# Fitting a minibinder to an addiction module antidote protein

A phenylalanine sits in a loop near the start of our target, between a short strand and a run of helices. Its ring offers a binder a hydrophobic face, the strand offers backbone hydrogen bonds, and the helices mix nonpolar and charged side chains. The target is an addiction module antidote protein.

Here is its sequence: MTTKTTLFDAADYLDTPERQVAYITAALKSGDADFVRDALGLVARARGMADIAKKAGLNRESLYKALGETGNPEFGTVMRIVNALGLTLSARQAPSGPAPKRRRTA

We begin with this 89-residue minibinder: DEYLEKEYTKEQIIQLTSEMIKRLKTEGESSDSERKAVILLLSETFANISDEIAILLLIADRQIRAKEEELRKKAIEILEFVKEELKKL

Backbone model:
Amino acid sequence: MTTKTTLFDAADYLDTPERQVAYITAALKSGDADFVRDALGLVARARGMADIAKKAGLNRESLYKALGETGNPEFGTVMRIVNALGLTLSARQAPSGPAPKRRRTA
Amino acid sequence: DEYLEKEYTKEQIIQLTSEMIKRLKTEGESSDSERKAVILLLSETFANISDEIAILLLIADRQIRAKEEELRKKAIEILEFVKEELKKL
């Protein structure tokens, strides 16, 4: 078996809705806001930044800034992006087992 | 980049993965080019085999980029698991 390298881009591996949802879910479970922002940005890139920005009511540059490494979008902006991705959020009680390690998972 | 435009055998991918794991354990980091190459090779290997492994590799990539000890340990666990799955192919 052989595999040829090119430049790695994580968005290339988020090519199905199922993978996109799984990745965002992992980020949400982590409790890490930076990971959530990164995951939303990666999925938005995989689906097409221009289309997602339009659906969220943002220009493309604003979407890049909001979801970029140093972005700190308002929660309302986050919800517009989540809705533009065709997703809804729901809440469930965190597991009662060994805590903090699961909250620090990627 | 020393990893670009090369073809790698299964055994070479296992070796590169093991070297990155060792560096993460002993030095606490790996270079961006090493990380990108190893994650790419593993992701390309499993892209059409396992959705679960594909997502675990993205999580591991993010955990390494976070530069935090506990996340690095979790990323190492993912890489060890995926390396063992690669040996089975």
């Amino acid at each position: 078996m052989t595999t040829k390298t090119t430049l790695f881009d994580a968005a290339d591996y988020l090519d199905t809705p199922e993978r996109q949802v799984a990745y965002i879910t992992a980020a949400l479970k982590s409790g890490d806001a930076d990971f959530v922002r990164d995951a939303l940005g990666l999925v938005a890139r995989a689906r097409g930044m221009a289309d997602i920005a339009k659906k969220a009511g943002l220009n493309r540059e604003s979407l890049y800034k909001a979801l970029g490494e140093t972005g700190n979008p308002e929660f309302g902006t986050v919800m517009r992006i989540v809705n533009a991705l065709g997703l809804t959020l729901s809440a469930r009680q965190a597991p009662s087992g060994p805590a903090p390690k699961r909250r620090r998972t990627a | 980049d020393e990893y670009l435009e090369k073809e790698y055998t299964k055994e070479q991918i296992i070796q590169l993965t093991s070297e990155m794991i060792k560096r993460l354990k002993t030095e606490g980091e790996s270079s961006d080019s090493e990380r990108k190459a190893v994650i790419l090779l593993l992701s390309e290997t499993f892209a059409n085999i396992s959705d679960e492994i594909a997502i675990l590799l993205l999580i591991a990539d993010r955990q390494i980029r976070a530069k935090e000890e506990e996340l690095r340990k979790k990323a190492i666990e993912i890489l060890e698991f995926v390396k063992e799955e690669l040996k089975k192919l």

The binder pairs a strand with the target's Thr3 to Thr5, lays its second helix against the target's Phe8 and Tyr13, and runs its third along the helical surface beyond. Each round makes a mutation in the best design so far, the incumbent. All structures and binding effects here are computed rather than measured, so any of them may be mistaken.

## Round 1: L58Y

Does L58Y make this a better binder? No, a far worse one is predicted. The binder's Leu58, on its third helix, nestles among the target's Ala10, Tyr13, Leu14 and Tyr23. With tyrosine there, no reliable bound arrangement emerges. The pocket is probably too tight for an aromatic ring.

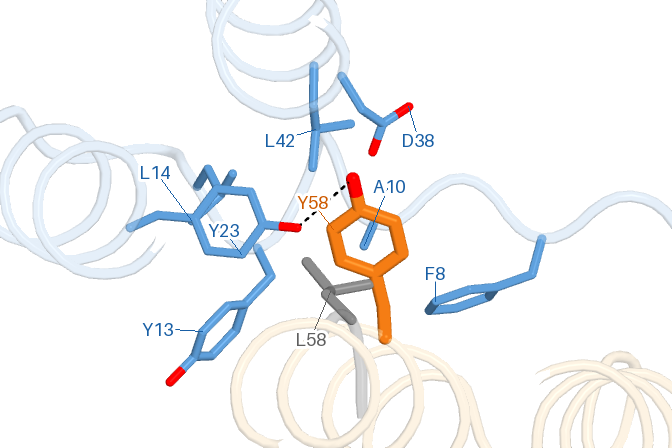
L58Y, with the old side chain gray, the new one orange, and target residues including Ala10, Tyr13, Leu14 and Tyr23 blue. Each close-up shows one of several predicted models, with close polar atoms joined by dashes; a bond that most other predictions lack is treated as absent in the text.

## Round 2: L4I

Is binding diminished in the L4I variant? No, predicted binding is about the same. The binder's Leu4 lies in a loop and only grazes the target's Thr5, while isoleucine makes no lasting contact. There seems little to gain or lose, and a tie leaves the incumbent in place.

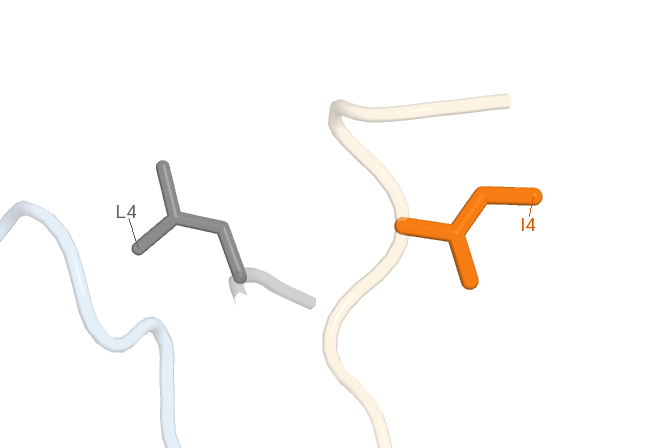
L4I, with no target residue near enough to be drawn.

## Round 3: L58F

Would you expect L58F to help the binder engage the target? No, it should hinder engagement severely. Leucine's fit among the target's Ala10, Tyr13, Leu14 and Tyr23 again gives way to an uncertain complex. Phenylalanine lacks tyrosine's hydroxyl, so the bulky ring they share is the likely trouble.

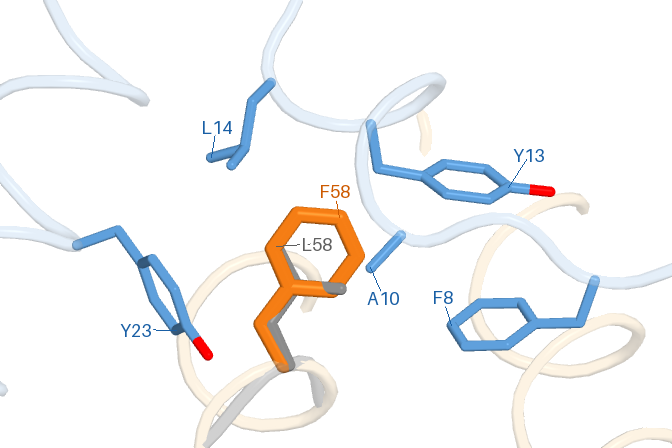
L58F beside the target's Ala10, Tyr13, Leu14 and Tyr23.

## Round 4: R62A

Can you say whether R62A raises binding? It doesn't; it lowers predicted binding sharply. The binder's Arg62, on the third helix, forms a salt bridge with the target's Asp32 and rests against Phe35 and Asp38. The alanine variant cannot be placed with confidence, perhaps because a methyl group cannot span this patch.

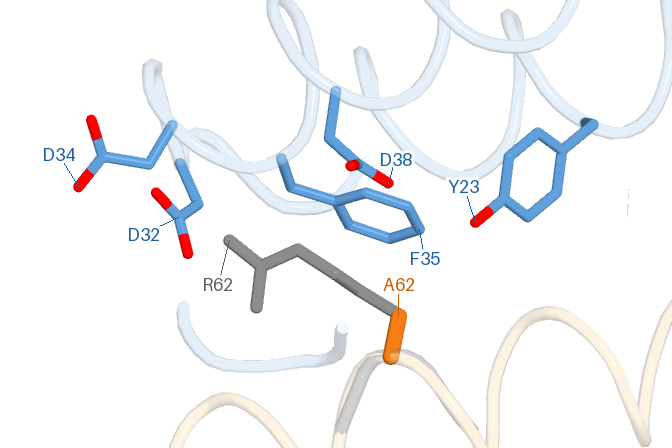
R62A near the target's Asp32, Phe35 and Asp38.

## Round 5: L40W

Does L40W give us a better binder? No, it is predicted to be much the same. The binder's Leu40, on the second helix, touches the target's Thr5, Thr6 and Phe8. Tryptophan keeps these, reaches Thr3 and Lys4, and hydrogen-bonds to Tyr13, while the binder's Glu44 loses touch with Thr3. Extra contacts need not mean improvement, and leucine stays.

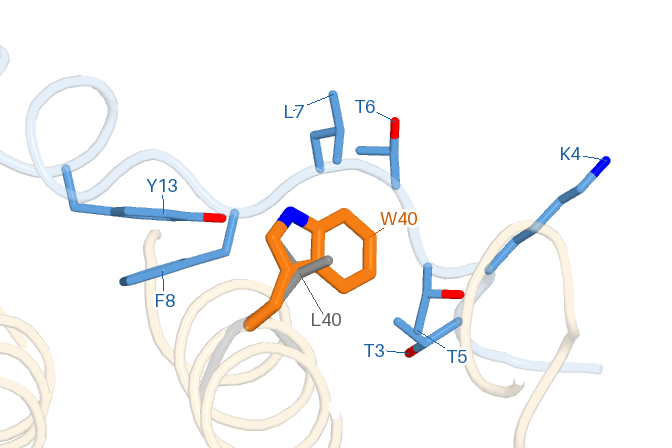
L40W alongside the target's Thr3 through Phe8 and Tyr13.

## Round 6: D61I

Is binding diminished by D61I? Yes, predicted binding is greatly diminished. The binder's Asp61, on the third helix, lies against the target's Phe8. A hydrophobic neighbor might seem to suit that ring, yet the isoleucine variant has no convincing bound position. The contacts don't explain why.

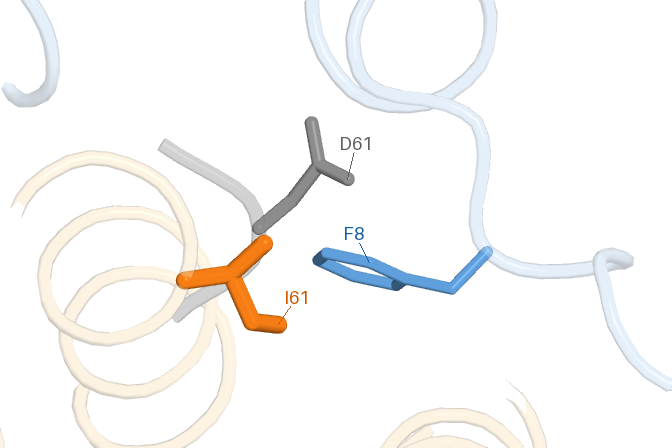
D61I next to the target's Phe8.

## Round 7: I55M

Would you expect I55M to help engagement? No, it should be a major hindrance. The binder's Ile55, also on the third helix, presses against the target's Arg19 and Tyr23. Methionine leaves the docking in doubt. It is hydrophobic too, but longer and more flexible, which suggests that isoleucine's compact shape matters.

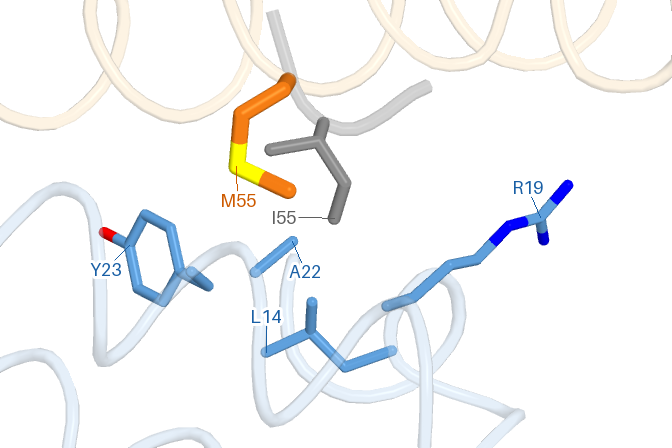
I55M among the target's Leu14, Arg19, Ala22 and Tyr23.

## Round 8: D51A

Does D51A raise binding? It doesn't; computed binding falls steeply. The binder's Asp51, early in the third helix, lies against the target's Arg19 and forms a salt bridge with it. Alanine yields no dependable complex. It removes charge, polarity and reach together, so this round cannot tell us which matters.

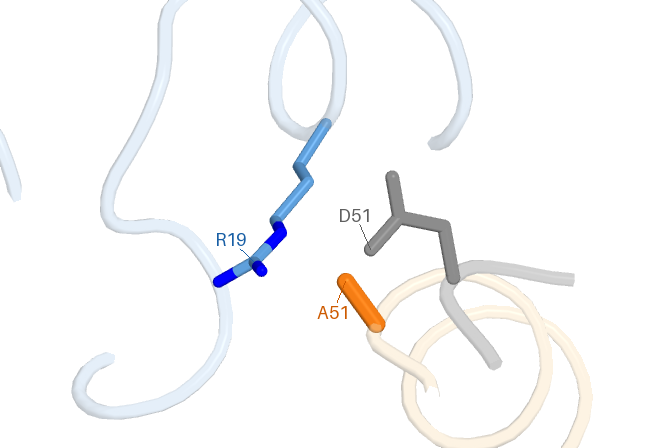
D51A beside the target's Arg19.

## Round 9: I55R

Does I55R make a better binder? No, the prediction is a far worse one. Where the binder's Ile55 fits against the target's Arg19 and Tyr23, arginine leaves no well-defined interface. Length may again be the problem, possibly compounded by a positive charge beside Arg19.

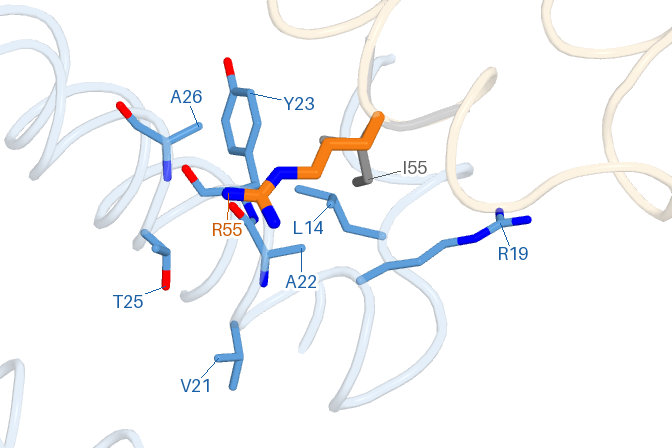
I55R near the target's Arg19, Ala22, Tyr23 and Ala26.

## Round 10: A54I

Is binding diminished in the A54I variant? No; it is predicted to be greatly enhanced. The binder's Ala54, on the third helix, scarcely reaches the target's Arg19. Isoleucine settles against both Tyr13 and Arg19, apparently filling space that alanine leaves empty. Although the binder's Lys10 loses its packing against the target's Met1, this variant becomes the incumbent.

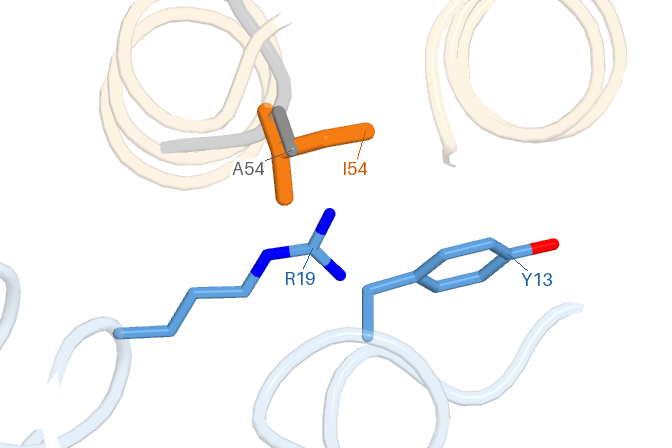
A54I with the target's Tyr13 and Arg19.

## Round 11: D61F

Would you expect D61F to help this binder engage? No, it should hinder it badly. Phenylalanine touches the target's Phe8, as aspartate does, but the binder shifts. Its Asp32 and Arg35 now meet Phe8, and its Ile39 meets the target's Tyr13. Meanwhile its Leu40 leaves Phe8, its Ser43 leaves Tyr13, and its Glu44 loses the hydrogen bond to Tyr13. A hydrophobic residue here seems to unsettle the wider interface.

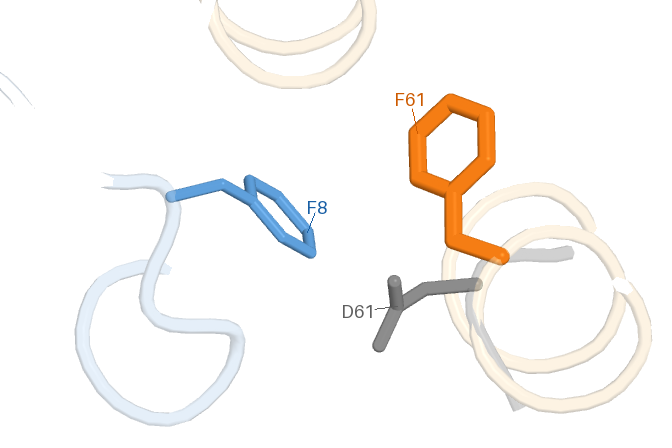
D61F next to the target's Phe8.

## Round 12: R62Y

Can you say whether R62Y raises binding? It does, in the prediction. Tyrosine trades arginine's salt bridge with the target's Asp32 for a hydrogen bond. It keeps contact with Phe35, hydrogen-bonds to that residue's backbone, and also lies against Asp34 and Asp38. Elsewhere, the binder's Ile59 gains the target's Phe35, while the binder's Leu58 loses the target's Tyr13.

Recalling alanine here, we can infer that size and hydrogen bonding count for more than charge. The incumbent now carries A54I and R62Y.

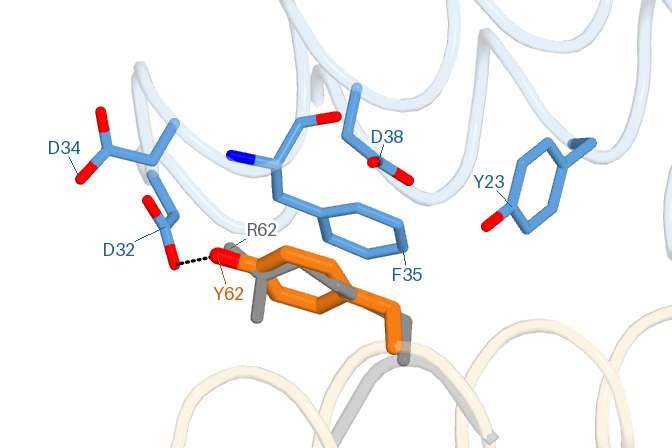
R62Y among the target's Asp32, Asp34, Phe35 and Asp38.

## Round 13: D51E

Does D51E make this a better binder? No, it is essentially no different as modelled. Glutamate preserves the packing and salt bridge with the target's Arg19, so its extra length seems tolerable. The binder's Leu58 replaces its Ile54 against the target's Tyr13, and the binder's Tyr62 loses its hydrogen bond to the target's Asp32. We keep aspartate.

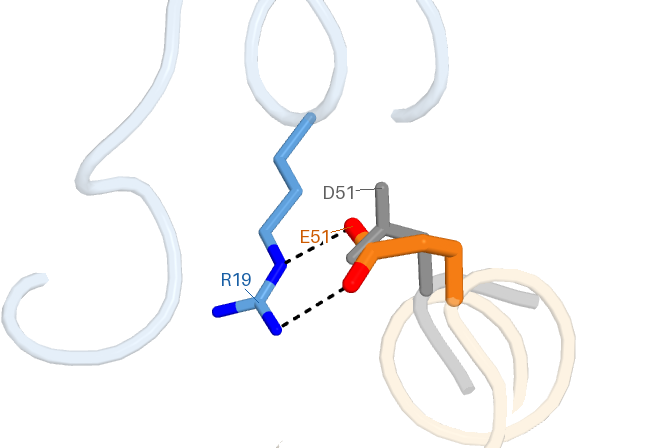
D51E beside the target's Arg19.

## Round 14: L40G

Is binding diminished by L40G? No, it is predicted to be roughly undiminished. Glycine gives up leucine's packing against the target's Thr5, Thr6 and Phe8, merely brushing Phe8 and Tyr13. The binder's Glu5 also loses a backbone hydrogen bond with Thr5, but its Lys10, Thr45 and Leu58 gain contacts with the target's Met1, Thr3 and Tyr13, respectively. With tryptophan and glycine both tolerated, this side chain appears to matter little. The incumbent stands.

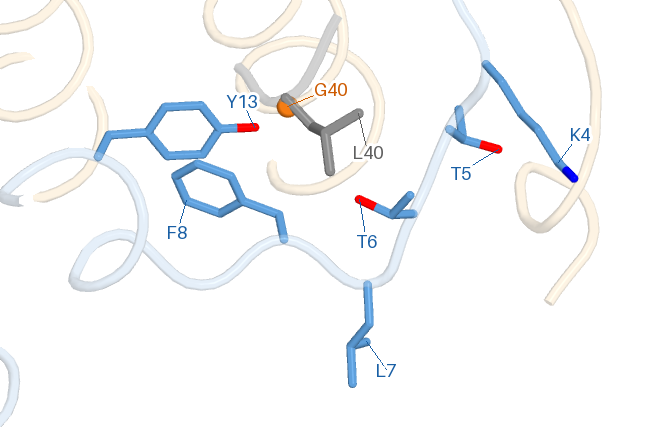
L40G alongside the target's Thr5, Thr6, Phe8 and Tyr13.

## Round 15: I54A

Would you expect I54A to help engagement? No, it should hinder it. Returning to alanine removes the packing against the target's Tyr13 and leaves only a glancing touch on Arg19. The binder's Leu58 regains Tyr13, but its Glu7 and Ile55 lose the target's Thr2 and Ala22, respectively. Isoleucine's bulk seems to matter with the binder's Tyr62 present too.

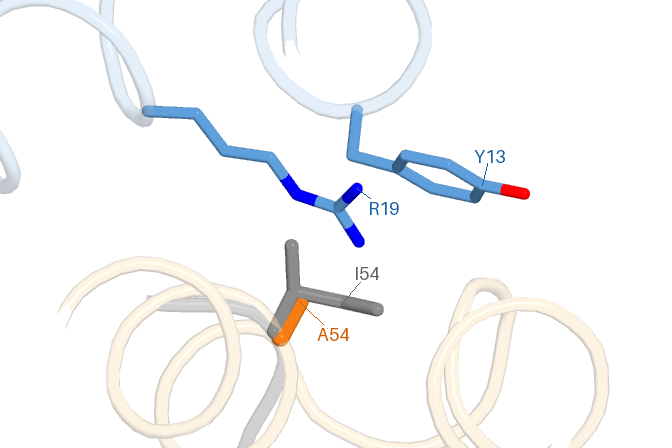
I54A with the target's Tyr13 and Arg19.

## Round 16: I55Y

Does I55Y raise binding? It doesn't; modelled binding drops a long way. Tyrosine keeps isoleucine's contacts with the target's Arg19 and Ala22 but loses Tyr23. Arg19 also loses its hydrogen bond to the backbone of the binder's Ala47 and its packing with the binder's Asp51, and the binder's Glu7 releases the target's Thr2. The larger side chain probably crowds this spot.

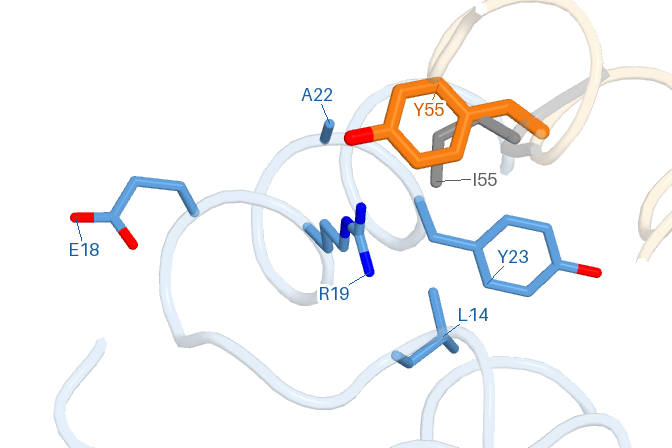
I55Y near the target's Arg19, Ala22 and Tyr23.

## Round 17: D51Q

Does D51Q give us a better binder? No, the prediction is about level, and aspartate stays. Glutamine still rests against the target's Arg19, without the salt bridge, and the binder's Leu58 regains the target's Tyr13. Taken with alanine and glutamate, this suggests that a polar side chain reaching Arg19 is enough, though alanine was tried in an earlier incumbent.

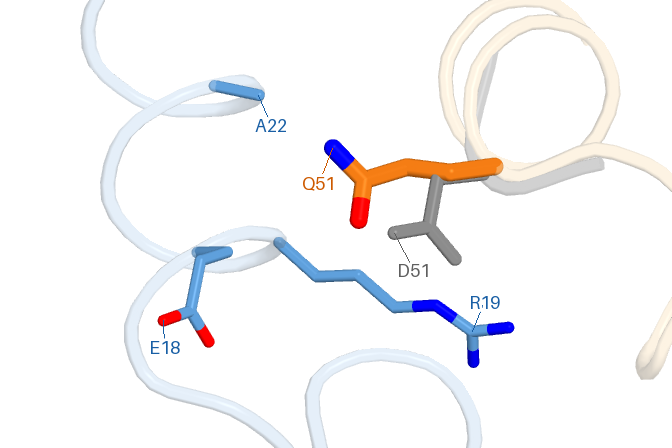
D51Q beside the target's Glu18, Arg19 and Ala22.

## Round 18: I59N

Is binding diminished in the I59N variant? Yes, predicted binding is diminished. The binder's Ile59, on the third helix, covers the target's Tyr23, Ala26 and Phe35, whereas asparagine retains only Phe35. A polar amide is presumably a poor match for this nonpolar surface.

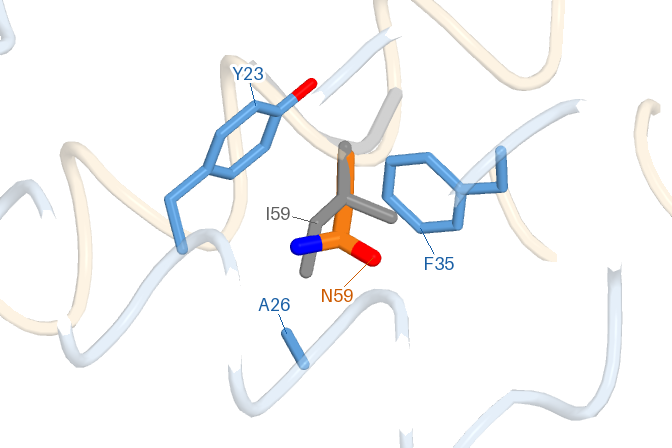
I59N among the target's Tyr23, Ala26 and Phe35.

## Round 19: I39V

Would you expect I39V to help the binder engage? No, modelled engagement seems unaffected. The binder's Ile39, on the second helix, leans on the target's Phe8, and so does valine. Isoleucine's extra carbon appears dispensable, but with nothing gained, the incumbent stays.

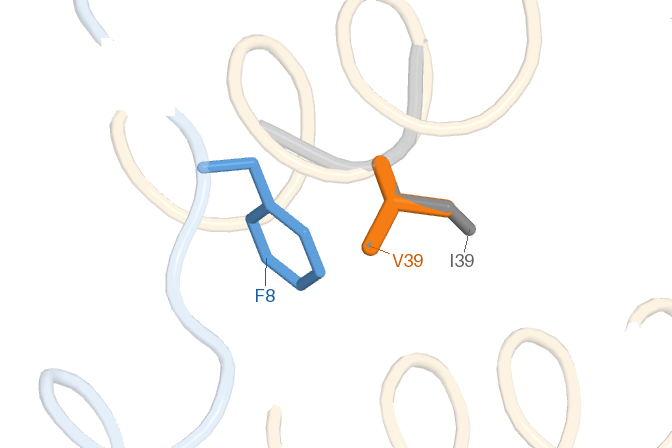
I39V next to the target's Phe8.

## What this target wants

The best design carries A54I and R62Y, and its predicted binding is far better than that of the start, with a confidently modelled interface.

Here is its sequence: DEYLEKEYTKEQIIQLTSEMIKRLKTEGESSDSERKAVILLLSETFANISDEIIILLLIADYQIRAKEEELRKKAIEILEFVKEELKKL

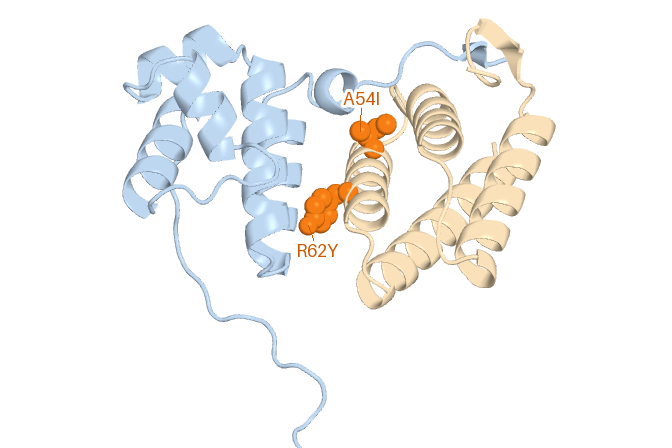
The whole final complex, with the target pale blue, the binder pale orange, and the A54I and R62Y side chains as orange spheres.

So where should a designer look? The predictions point to the binder's third helix. They favor branched aliphatic side chains there: Ile54 against the target's Tyr13 and Arg19, Ile55 against Arg19, Ala22 and Tyr23, Leu58 among Ala10, Leu14 and Tyr23, and Ile59 over Tyr23, Ala26 and Phe35. Around this core they favor a polar residue at binder position 51 that reaches the target's Arg19, aspartate at 61, and a large hydrogen-bonding residue at 62, with tyrosine the best of those tried.

The strand pairing and second helix complete the interface, and the mutations tried at binder positions 4, 39 and 40 make little predicted difference. The predictions advise against aromatic rings at 58, longer side chains at 55, hydrophobic replacements at 61, asparagine at 59, and alanine at 51, 54 or 62.